The binder covers a largely helical surface on a MarR family transcriptional regulator from Bacteroidota. One part, near the target's N-terminus, mixes acidic and aromatic side chains. The other comprises the last helix and its short tail.

Target sequence: MSEEEFDVMDELYFVQSFDYLKETLELGTKEILTALDSLYKQGLIKCLTAPDEECFYTVNVLEEGEKLFFLATKKGLMAHNTI

Starting antibody Fv: VH: EVQLVESGGGLVQPGGSLRLSCAASGFTFSDYIMNWVRQAPGKGLEWVGEITPKELDNTTHYAESVKGRFTISRDDSKNSLYLQMNSLKTEDTAVYYCARDVVPILDPDLPRGGLDPWGQGTTVTVSS VL: DIVMTQTPLSLSVTPGQPASISCKSSQSLSFAPGHYKLNWVLQKPGQSPQRLIYEASNRDSGVPDRFSGSGSGTDFTLKISRVEAEDVGVYYCMQQRRSITFGQGTKLEIK

Here is the predicted structure of the unmutated complex.
Amino acid sequence: MSEEEFDVMDELYFVQSFDYLKETLELGTKEILTALDSLYKQGLIKCLTAPDEECFYTVNVLEEGEKLFFLATKKGLMAHNTI
Amino acid sequence: EVQLVESGGGLVQPGGSLRLSCAASGFTFSDYIMNWVRQAPGKGLEWVGEITPKELDNTTHYAESVKGRFTISRDDSKNSLYLQMNSLKTEDTAVYYCARDVVPILDPDLPRGGLDPWGQGTTVTVSS
Amino acid sequence: DIVMTQTPLSLSVTPGQPASISCKSSQSLSFAPGHYKLNWVLQKPGQSPQRLIYEASNRDSGVPDRFSGSGSGTDFTLKISRVEAEDVGVYYCMQQRRSITFGQGTKLEIK
Repeated sequence: MSEEEFDVMDELYFVQSFDYLKETLELGTKEILTALDSLYKQGLIKCLTAPDEECFYTVNVLEEGEKLFFLATKKGLMAHNTI
Repeated sequence: EVQLVESGGGLVQPGGSLRLSCAASGFTFSDYIMNWVRQAPGKGLEWVGEITPKELDNTTHYAESVKGRFTISRDDSKNSLYLQMNSLKTEDTAVYYCARDVVPILDPDLPRGGLDPWGQGTTVTVSS
Repeated sequence: DIVMTQTPLSLSVTPGQPASISCKSSQSLSFAPGHYKLNWVLQKPGQSPQRLIYEASNRDSGVPDRFSGSGSGTDFTLKISRVEAEDVGVYYCMQQRRSITFGQGTKLEIK
């Protein structure tokens, strides 16, 4: 897990919007989207269209991520606690 | 009852090897990150290393002080955690504890974080 | 590595009096708003360590309410409102943000 991915995972123990991540992390939009895409492809986070509405299909995080919400999966939380 | 029991400690010469075991009971051992922590005589607690569940490929991480000399493994079919210690030094003298890692999750039925439980410890003495 | 610094390293308290232990980390332990990867561990004489407080302020099951944890970011405190004889032992703070590291420990004794 990269430093950017680790910092993004810090904020995803609860459902968070992309805007929240942008305001909270000292990272650019591209860096955040890249980290989210990598975490999503590894199964470490899931994507939501609203705080209580999970996406049912494969999401293109790089293109759609700015409009989405994110939450760590159980696998993601375990991976975040291995180092 | 959730329980961890270490064994395999003893007296060994510098440069020698020793294998510690930790027997787990009362919980689903295969679901948890497991840790080794040691305590030198009269000293504080020092993290030794961890091993992840099979879901995370049984990945291991170690403190710099033991990296390359110690190997953590697990056998989920036996509910057992192991520590293989090679090239032992006098500074490795300690009580060795195994401990279950409680991952912070949003499950109201599980306490979030820390190491719980700890075993009773097994003593390793490295001396000429 | 995140360095954990405890003060004091030794504490002698008259029964019934309060005790306070400080723990400072070299980096923030925050992982979400109001959530910290800081735990307190107690090792009573002749016993193995046991979890006392998790996520800075949550008492483990069976821990008396005279124990309280507080703090944020890099500064954390464990308080015992009225020390009892059974509280003797060594108290460690422990971080899980990056690997695991412990403070040096604070030995609590009865005067």

Residues are numbered sequentially along each chain, without an antibody numbering scheme, and those marked heavy or light belong to the binder. Every structure and binding effect described here is computed rather than measured. Each step modifies the working design, the best variant so far.

## Step 1

Problem: Characterise the binding outcome of heavy I105G with light K37L/Q96S.

Solution: Greatly impaired binding is predicted. Light Lys37 in CDR-L1 hydrogen-bonds to target Tyr13, His80 and Asn81, which a leucine side chain cannot do. Heavy Ile105 and light Gln96 only graze the target. The variant has no reliable pose, so blame cannot be divided, and the starting design stays.

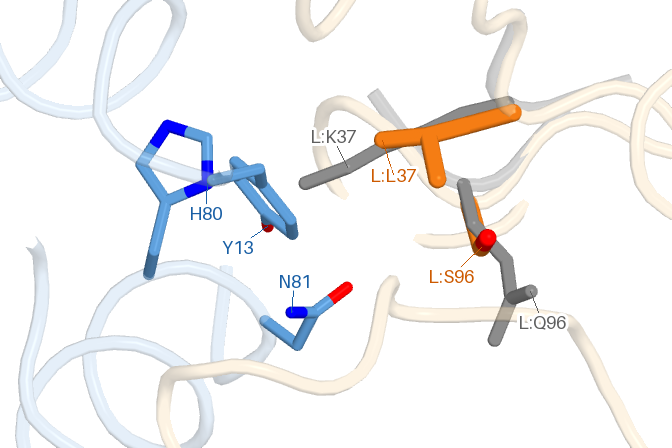
Light K37L/Q96S laid onto the earlier pose, with old side chains gray, new ones orange and target Tyr13, His80 and Asn81 blue. Throughout, dashed lines are the polar contacts of just the one model drawn; the text counts only contacts that most of the models share.

## Step 2

Problem: If the working design acquires heavy P104Y and light P33N, which way would binding move?

Solution: Upward, the prediction says. In CDR-H3, Pro104 rests against target Tyr13 and Asn81, while tyrosine keeps only Asn81. Light position 33 loses its faint contacts, but neighbouring Ala32 gains a backbone hydrogen bond with target Asp10 and packing against Tyr13. Removing the light-chain proline may let that loop settle closer, though neither replacement is tested alone. Both carry forward.

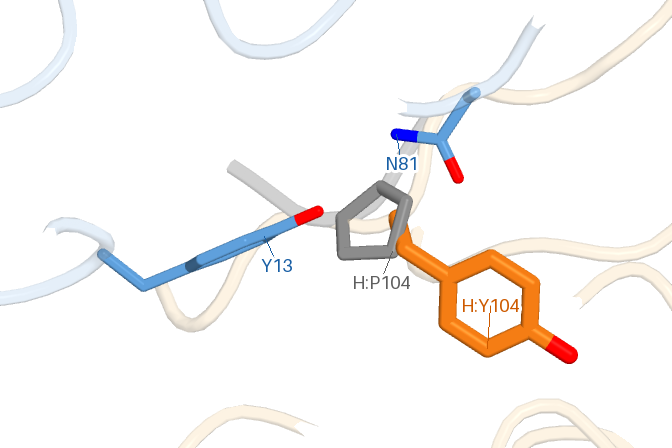
Heavy P104Y beside target Tyr13 and Asn81.

## Step 3

Problem: Consider light K37S. Does it raise, lower or preserve binding?

Solution: It lowers predicted binding sharply. Serine is polar but probably too short to inherit lysine's hydrogen bonds to target Tyr13, His80 and Asn81. No dependable complex emerges, and lysine stays.

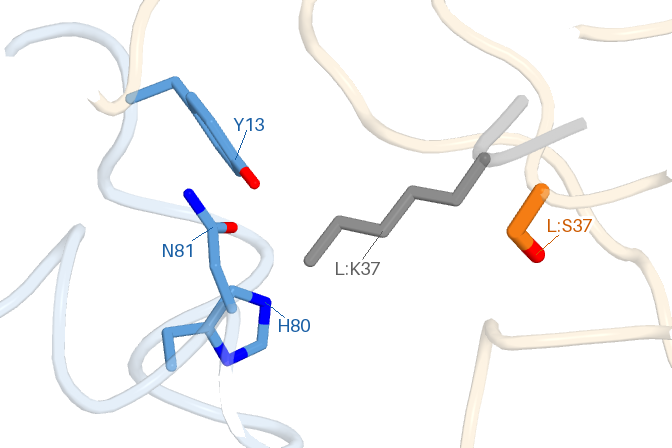
Light K37S beside target Tyr13, His80 and Asn81.

## Step 4

Problem: Characterise the outcome of heavy L56V with light K37A/I100P.

Solution: Much weaker binding is expected. Heavy Leu56 in CDR-H2 lies against target Lys75, Met78 and Ala79, and valine has less reach. Alanine removes the bonding group of light Lys37, while light Ile100 has no lasting contact to lose. The pose is uncertain, as is each replacement's share, and none is kept.

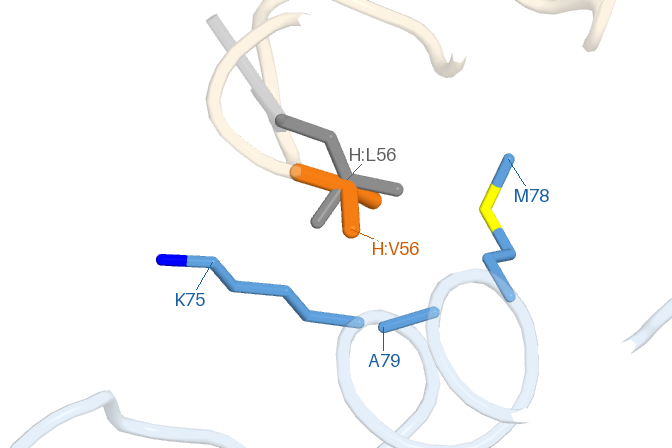
Heavy L56V beside target Lys75, Met78 and Ala79.

## Step 5

Problem: Suppose the working design takes light K37R. Where would binding go?

Solution: Far downward, by prediction. Arginine retains the positive charge, yet yields no trustworthy pose. Its broad, flat tip may fit poorly where lysine meets target Tyr13, His80 and Asn81, so charge alone seems insufficient. Lysine remains.

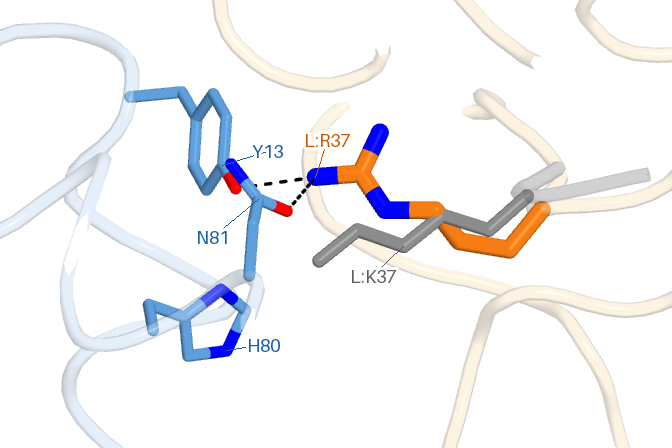
Light K37R near target Tyr13, His80 and Asn81.

## Step 6

Problem: Consider light K37L alone. Does it raise, lower or preserve binding?

Solution: It greatly lowers computed binding. The variant cannot be placed with confidence, plausibly because leucine offers only hydrocarbon to lysine's polar partners. This replacement could account for step 1 by itself, although that does not clear its companions. It is dropped.

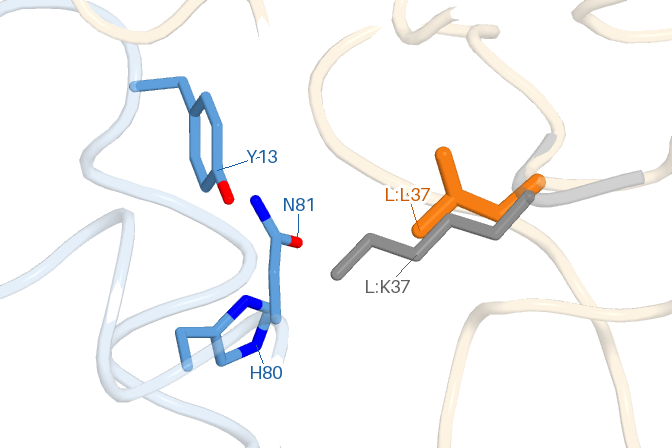
Light K37L near target Tyr13, His80 and Asn81.

## Step 7

Problem: Characterise the outcome of light R98Y/S99D.

Solution: Severely impaired binding is predicted. In CDR-L3, Arg98 forms a salt bridge with target Glu3 and leans on Phe6, while Ser99 touches target Ile83. Removing a positive charge and adding a negative one probably suits this acidic region badly, though there is no reliable pose to confirm it. Neither is retained.

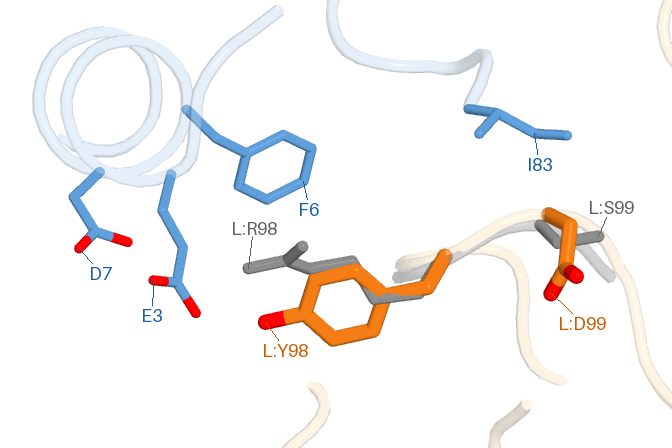
Light R98Y/S99D with target Glu3, Phe6, Asp7 and Ile83.

## Step 8

Problem: With heavy I33L and light F31W added, which way would binding move?

Solution: Steeply downward, as modelled. Heavy Leu33 in CDR-H1 presses against target Met78, Asn81 and Thr82, which isoleucine only brushes. Light Trp31 keeps phenylalanine's contact with target Tyr13 and adds Asp10 and Phe14. Light Arg97 and Arg98 gain salt bridges to target Asp7, while heavy Val103 loses Asn81. These mostly richer contacts do not explain the result. The working design stands.

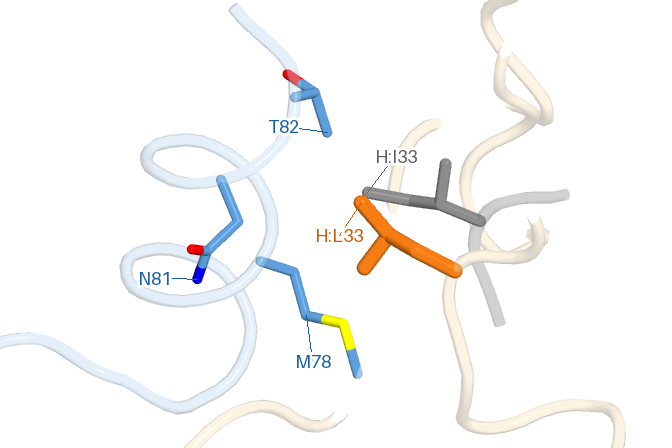
Heavy I33L beside target Met78, Asn81 and Thr82.

## Step 9

Problem: Consider light R97E/R98F. Does binding rise, fall or hold?

Solution: It is predicted to fall a long way. The arginines pair with target Asp10 and Glu3 respectively, and both lie against Phe6. Neither new side chain can form those salt bridges, and glutamate may repel Asp10. No convincing pose results, and both arginines stay.

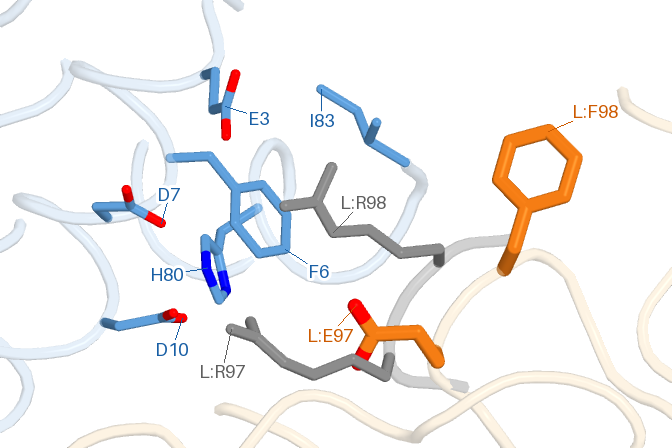
Light R97E/R98F with target residues including Glu3, Phe6, Asp7 and Asp10.

## Step 10

Problem: Characterise the outcome of heavy D101K.

Solution: Improved binding is predicted. Asp101 in CDR-H3 scarcely reaches target Asn81, whereas lysine hydrogen-bonds to its backbone. A long, positive donor probably suits the exposed carbonyl oxygens at a helix end better than a short acid does. Lys101 joins the working design.

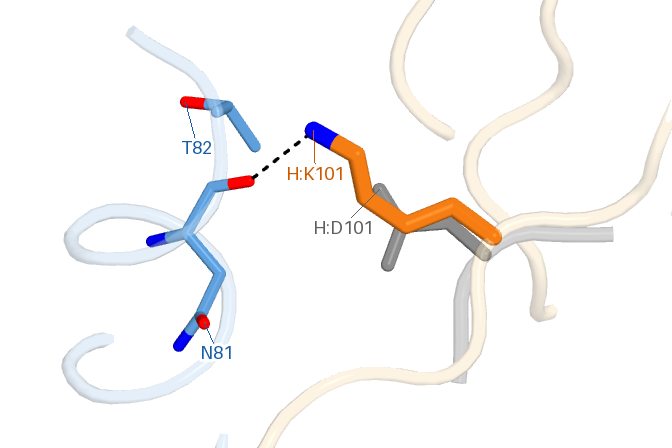
Heavy D101K beside target Asn81 and Thr82.

## Step 11

Problem: If the working design acquires heavy N58Y and light R97H, where would binding move?

Solution: Downward, in the prediction. Light His97 still touches target Phe6 but lacks arginine's salt bridge to Asp10. A new bridge from light Arg98 to target Asp7 apparently fails to compensate. Heavy position 58 makes no consistent contact either way, making R97H the likelier cause. Both are set aside.

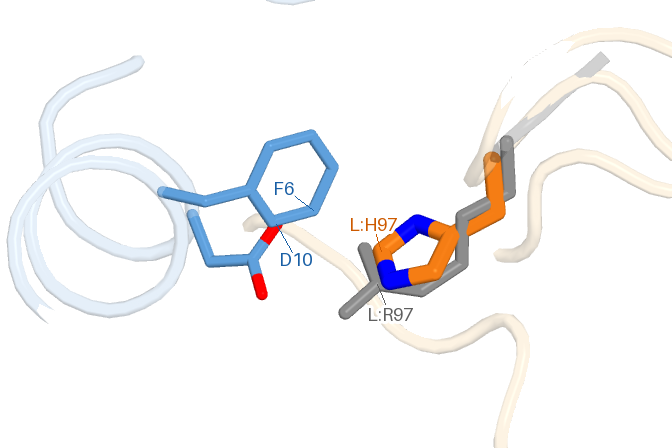
Light R97H beside target Phe6 and Asp10.

## Step 12

Problem: Consider heavy V103Y with light R98F. Do they raise, lower or preserve binding?

Solution: They lower expected binding. Heavy Val103 nestles against target Leu77, Met78 and Asn81, and the bulkier tyrosine loses Leu77. Light Phe98 retains target Phe6 but gives up the Glu3 salt bridge. Either loss could matter, and neither replacement is kept.

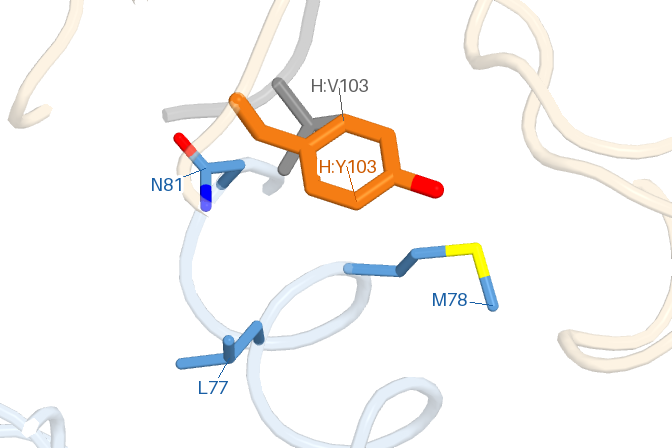
Heavy V103Y beside target Leu77, Met78 and Asn81.

## Step 13

Problem: Characterise the outcome of light K37P/R97K.

Solution: Predicted binding is greatly impaired. Proline abandons the hydrogen bond from Lys37 to target Tyr13. Lys97 keeps target Phe6 but, despite its charge, misses Asp10. Light Phe31 and Arg98 gain contacts while heavy Pro53, Glu55 and Leu106 lose some, suggesting that the whole binder shifts. The pair is discarded.

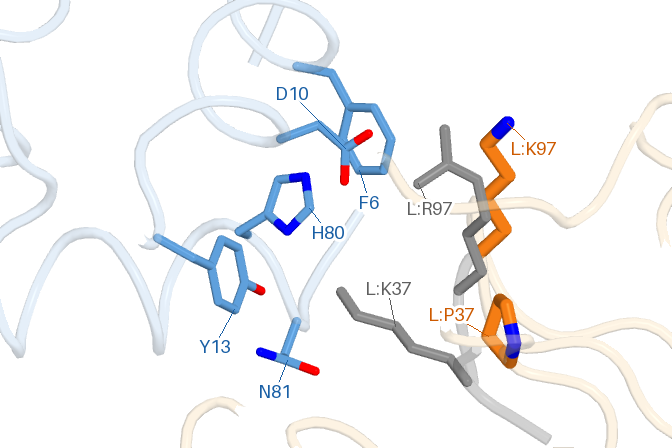
Light K37P/R97K with target Phe6, Asp10, Tyr13, His80 and Asn81.

## Step 14

Problem: Suppose heavy I105L enters the working design. Which way would binding move?

Solution: Upward, as computed. Ile105 in CDR-H3 sits against target Leu77, whereas leucine meets Tyr13. Heavy Val103 loses target Met78, and heavy Leu106 loses Tyr13 and Phe14. Engaging the Tyr13 ring from position 105 may outweigh these losses, though the contacts alone do not settle it. Leu105 carries forward.

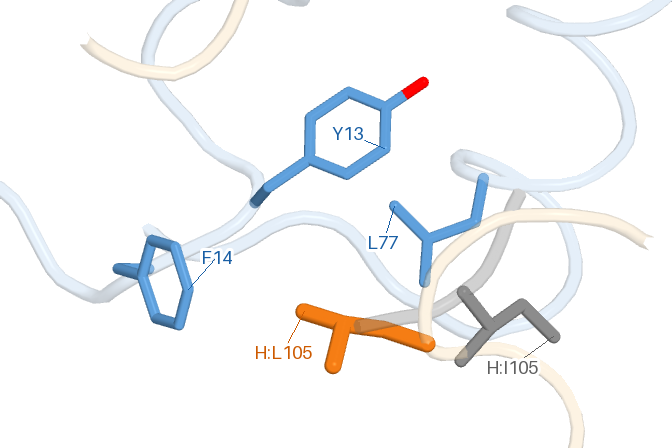
Heavy I105L with target Tyr13, Phe14 and Leu77.

## Step 15

Problem: Consider light K37W. Does it raise, lower or preserve binding?

Solution: It lowers modelled binding. Tryptophan lies against target His80 and Asn81 but makes none of lysine's hydrogen bonds. That packing may partly compensate, although comparison with earlier replacements here is loose because the working design has changed. Lysine is retained.

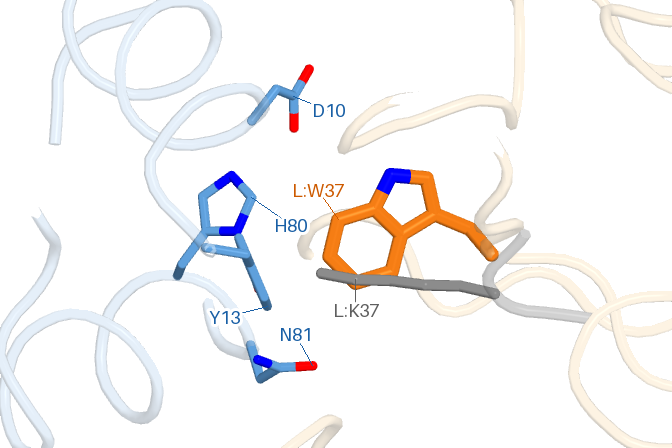
Light K37W with target Asp10, Tyr13, His80 and Asn81.

## Step 16

Problem: Characterise the outcome of light R97H alone.

Solution: Impaired binding is predicted. As in step 11, histidine keeps target Phe6 and loses the Asp10 salt bridge, while light Arg98 picks up Asp7. Light Lys37 also loses its bond to target Asn81. Shorter and mostly neutral, histidine seems a poor partner for Asp10, and arginine stays.

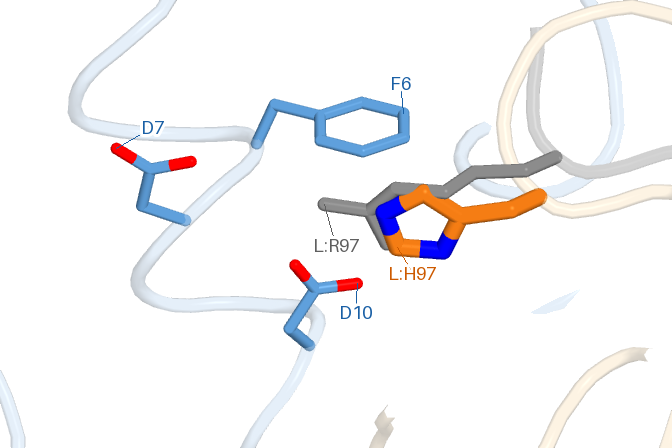
Light R97H with target Phe6, Asp7 and Asp10.

## Step 17

Problem: If the working design acquires heavy Y104P/L105N and light K37N, which way would binding move?

Solution: Upward, by prediction. Heavy Tyr104, by now against target Tyr13 and Phe14, returns to a proline touching only Tyr13. Heavy Asn105 preserves leucine's contact with Tyr13 and adds a hydrogen bond to its backbone. Light Asn37 gives up all of lysine's bonds and has no stable target contact. The new backbone bond may offset that loss, but no replacement is isolated. All three are kept.

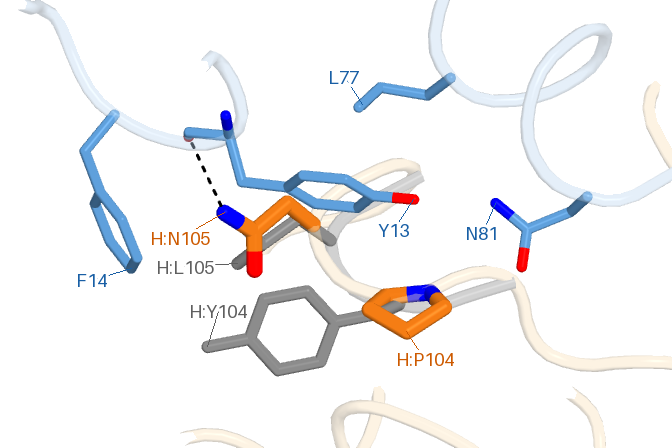
Heavy Y104P/L105N with target Tyr13, Phe14, Leu77 and Asn81.

## What this target wants

The best design overall comes from step 17 and is predicted to bind far better than the start. It differs by heavy D101K/I105N and light P33N/K37N, and its interface is modelled with confidence.

Final sequence: VH: EVQLVESGGGLVQPGGSLRLSCAASGFTFSDYIMNWVRQAPGKGLEWVGEITPKELDNTTHYAESVKGRFTISRDDSKNSLYLQMNSLKTEDTAVYYCARKVVPNLDPDLPRGGLDPWGQGTTVTVSS VL: DIVMTQTPLSLSVTPGQPASISCKSSQSLSFANGHYNLNWVLQKPGQSPQRLIYEASNRDSGVPDRFSGSGSGTDFTLKISRVEAEDVGVYYCMQQRRSITFGQGTKLEIK

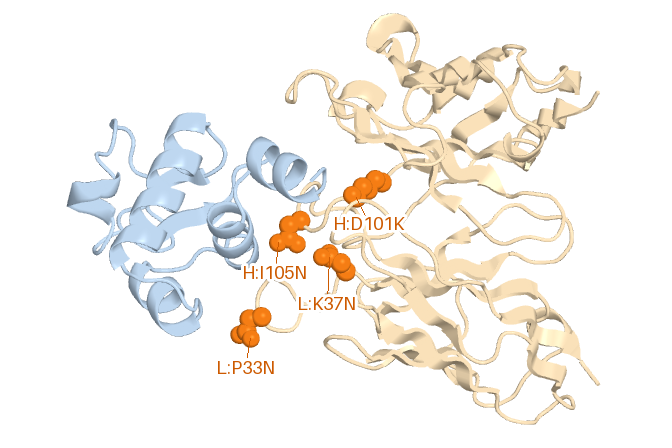
The whole final complex, with the target pale blue, the binder pale orange and side chains that differ from the start as orange spheres.

On the target's acidic helix, the predictions favor arginines at light 97 and 98, pairing with Asp10 and Glu3 while covering Phe6. Around target Tyr13 and Phe14, they favor packing from light Phe31, Ala32 and His35 and heavy Pro104. Hydrogen bonds to the target backbone complete this region, from light Ala32 to Asp10 and from heavy Asn105 to Tyr13.

At the target's last helix, they favor a long donor, heavy Lys101, for the Asn81 backbone. Nonpolar heavy Ile33, Pro53, Leu56, Val103 and Leu106 cover the stretch from target Lys74 to Thr82, and heavy His61 bonds to the Thr82 backbone.

The predictions discourage replacing either arginine or adding acid to CDR-L3. Variants with larger rings at light 31 or heavy 103 also fare worse, though each carries a second change. At light 37, lysine outperforms every single replacement tried, and the only favored alternative is asparagine accompanied by heavy Pro104 and Asn105.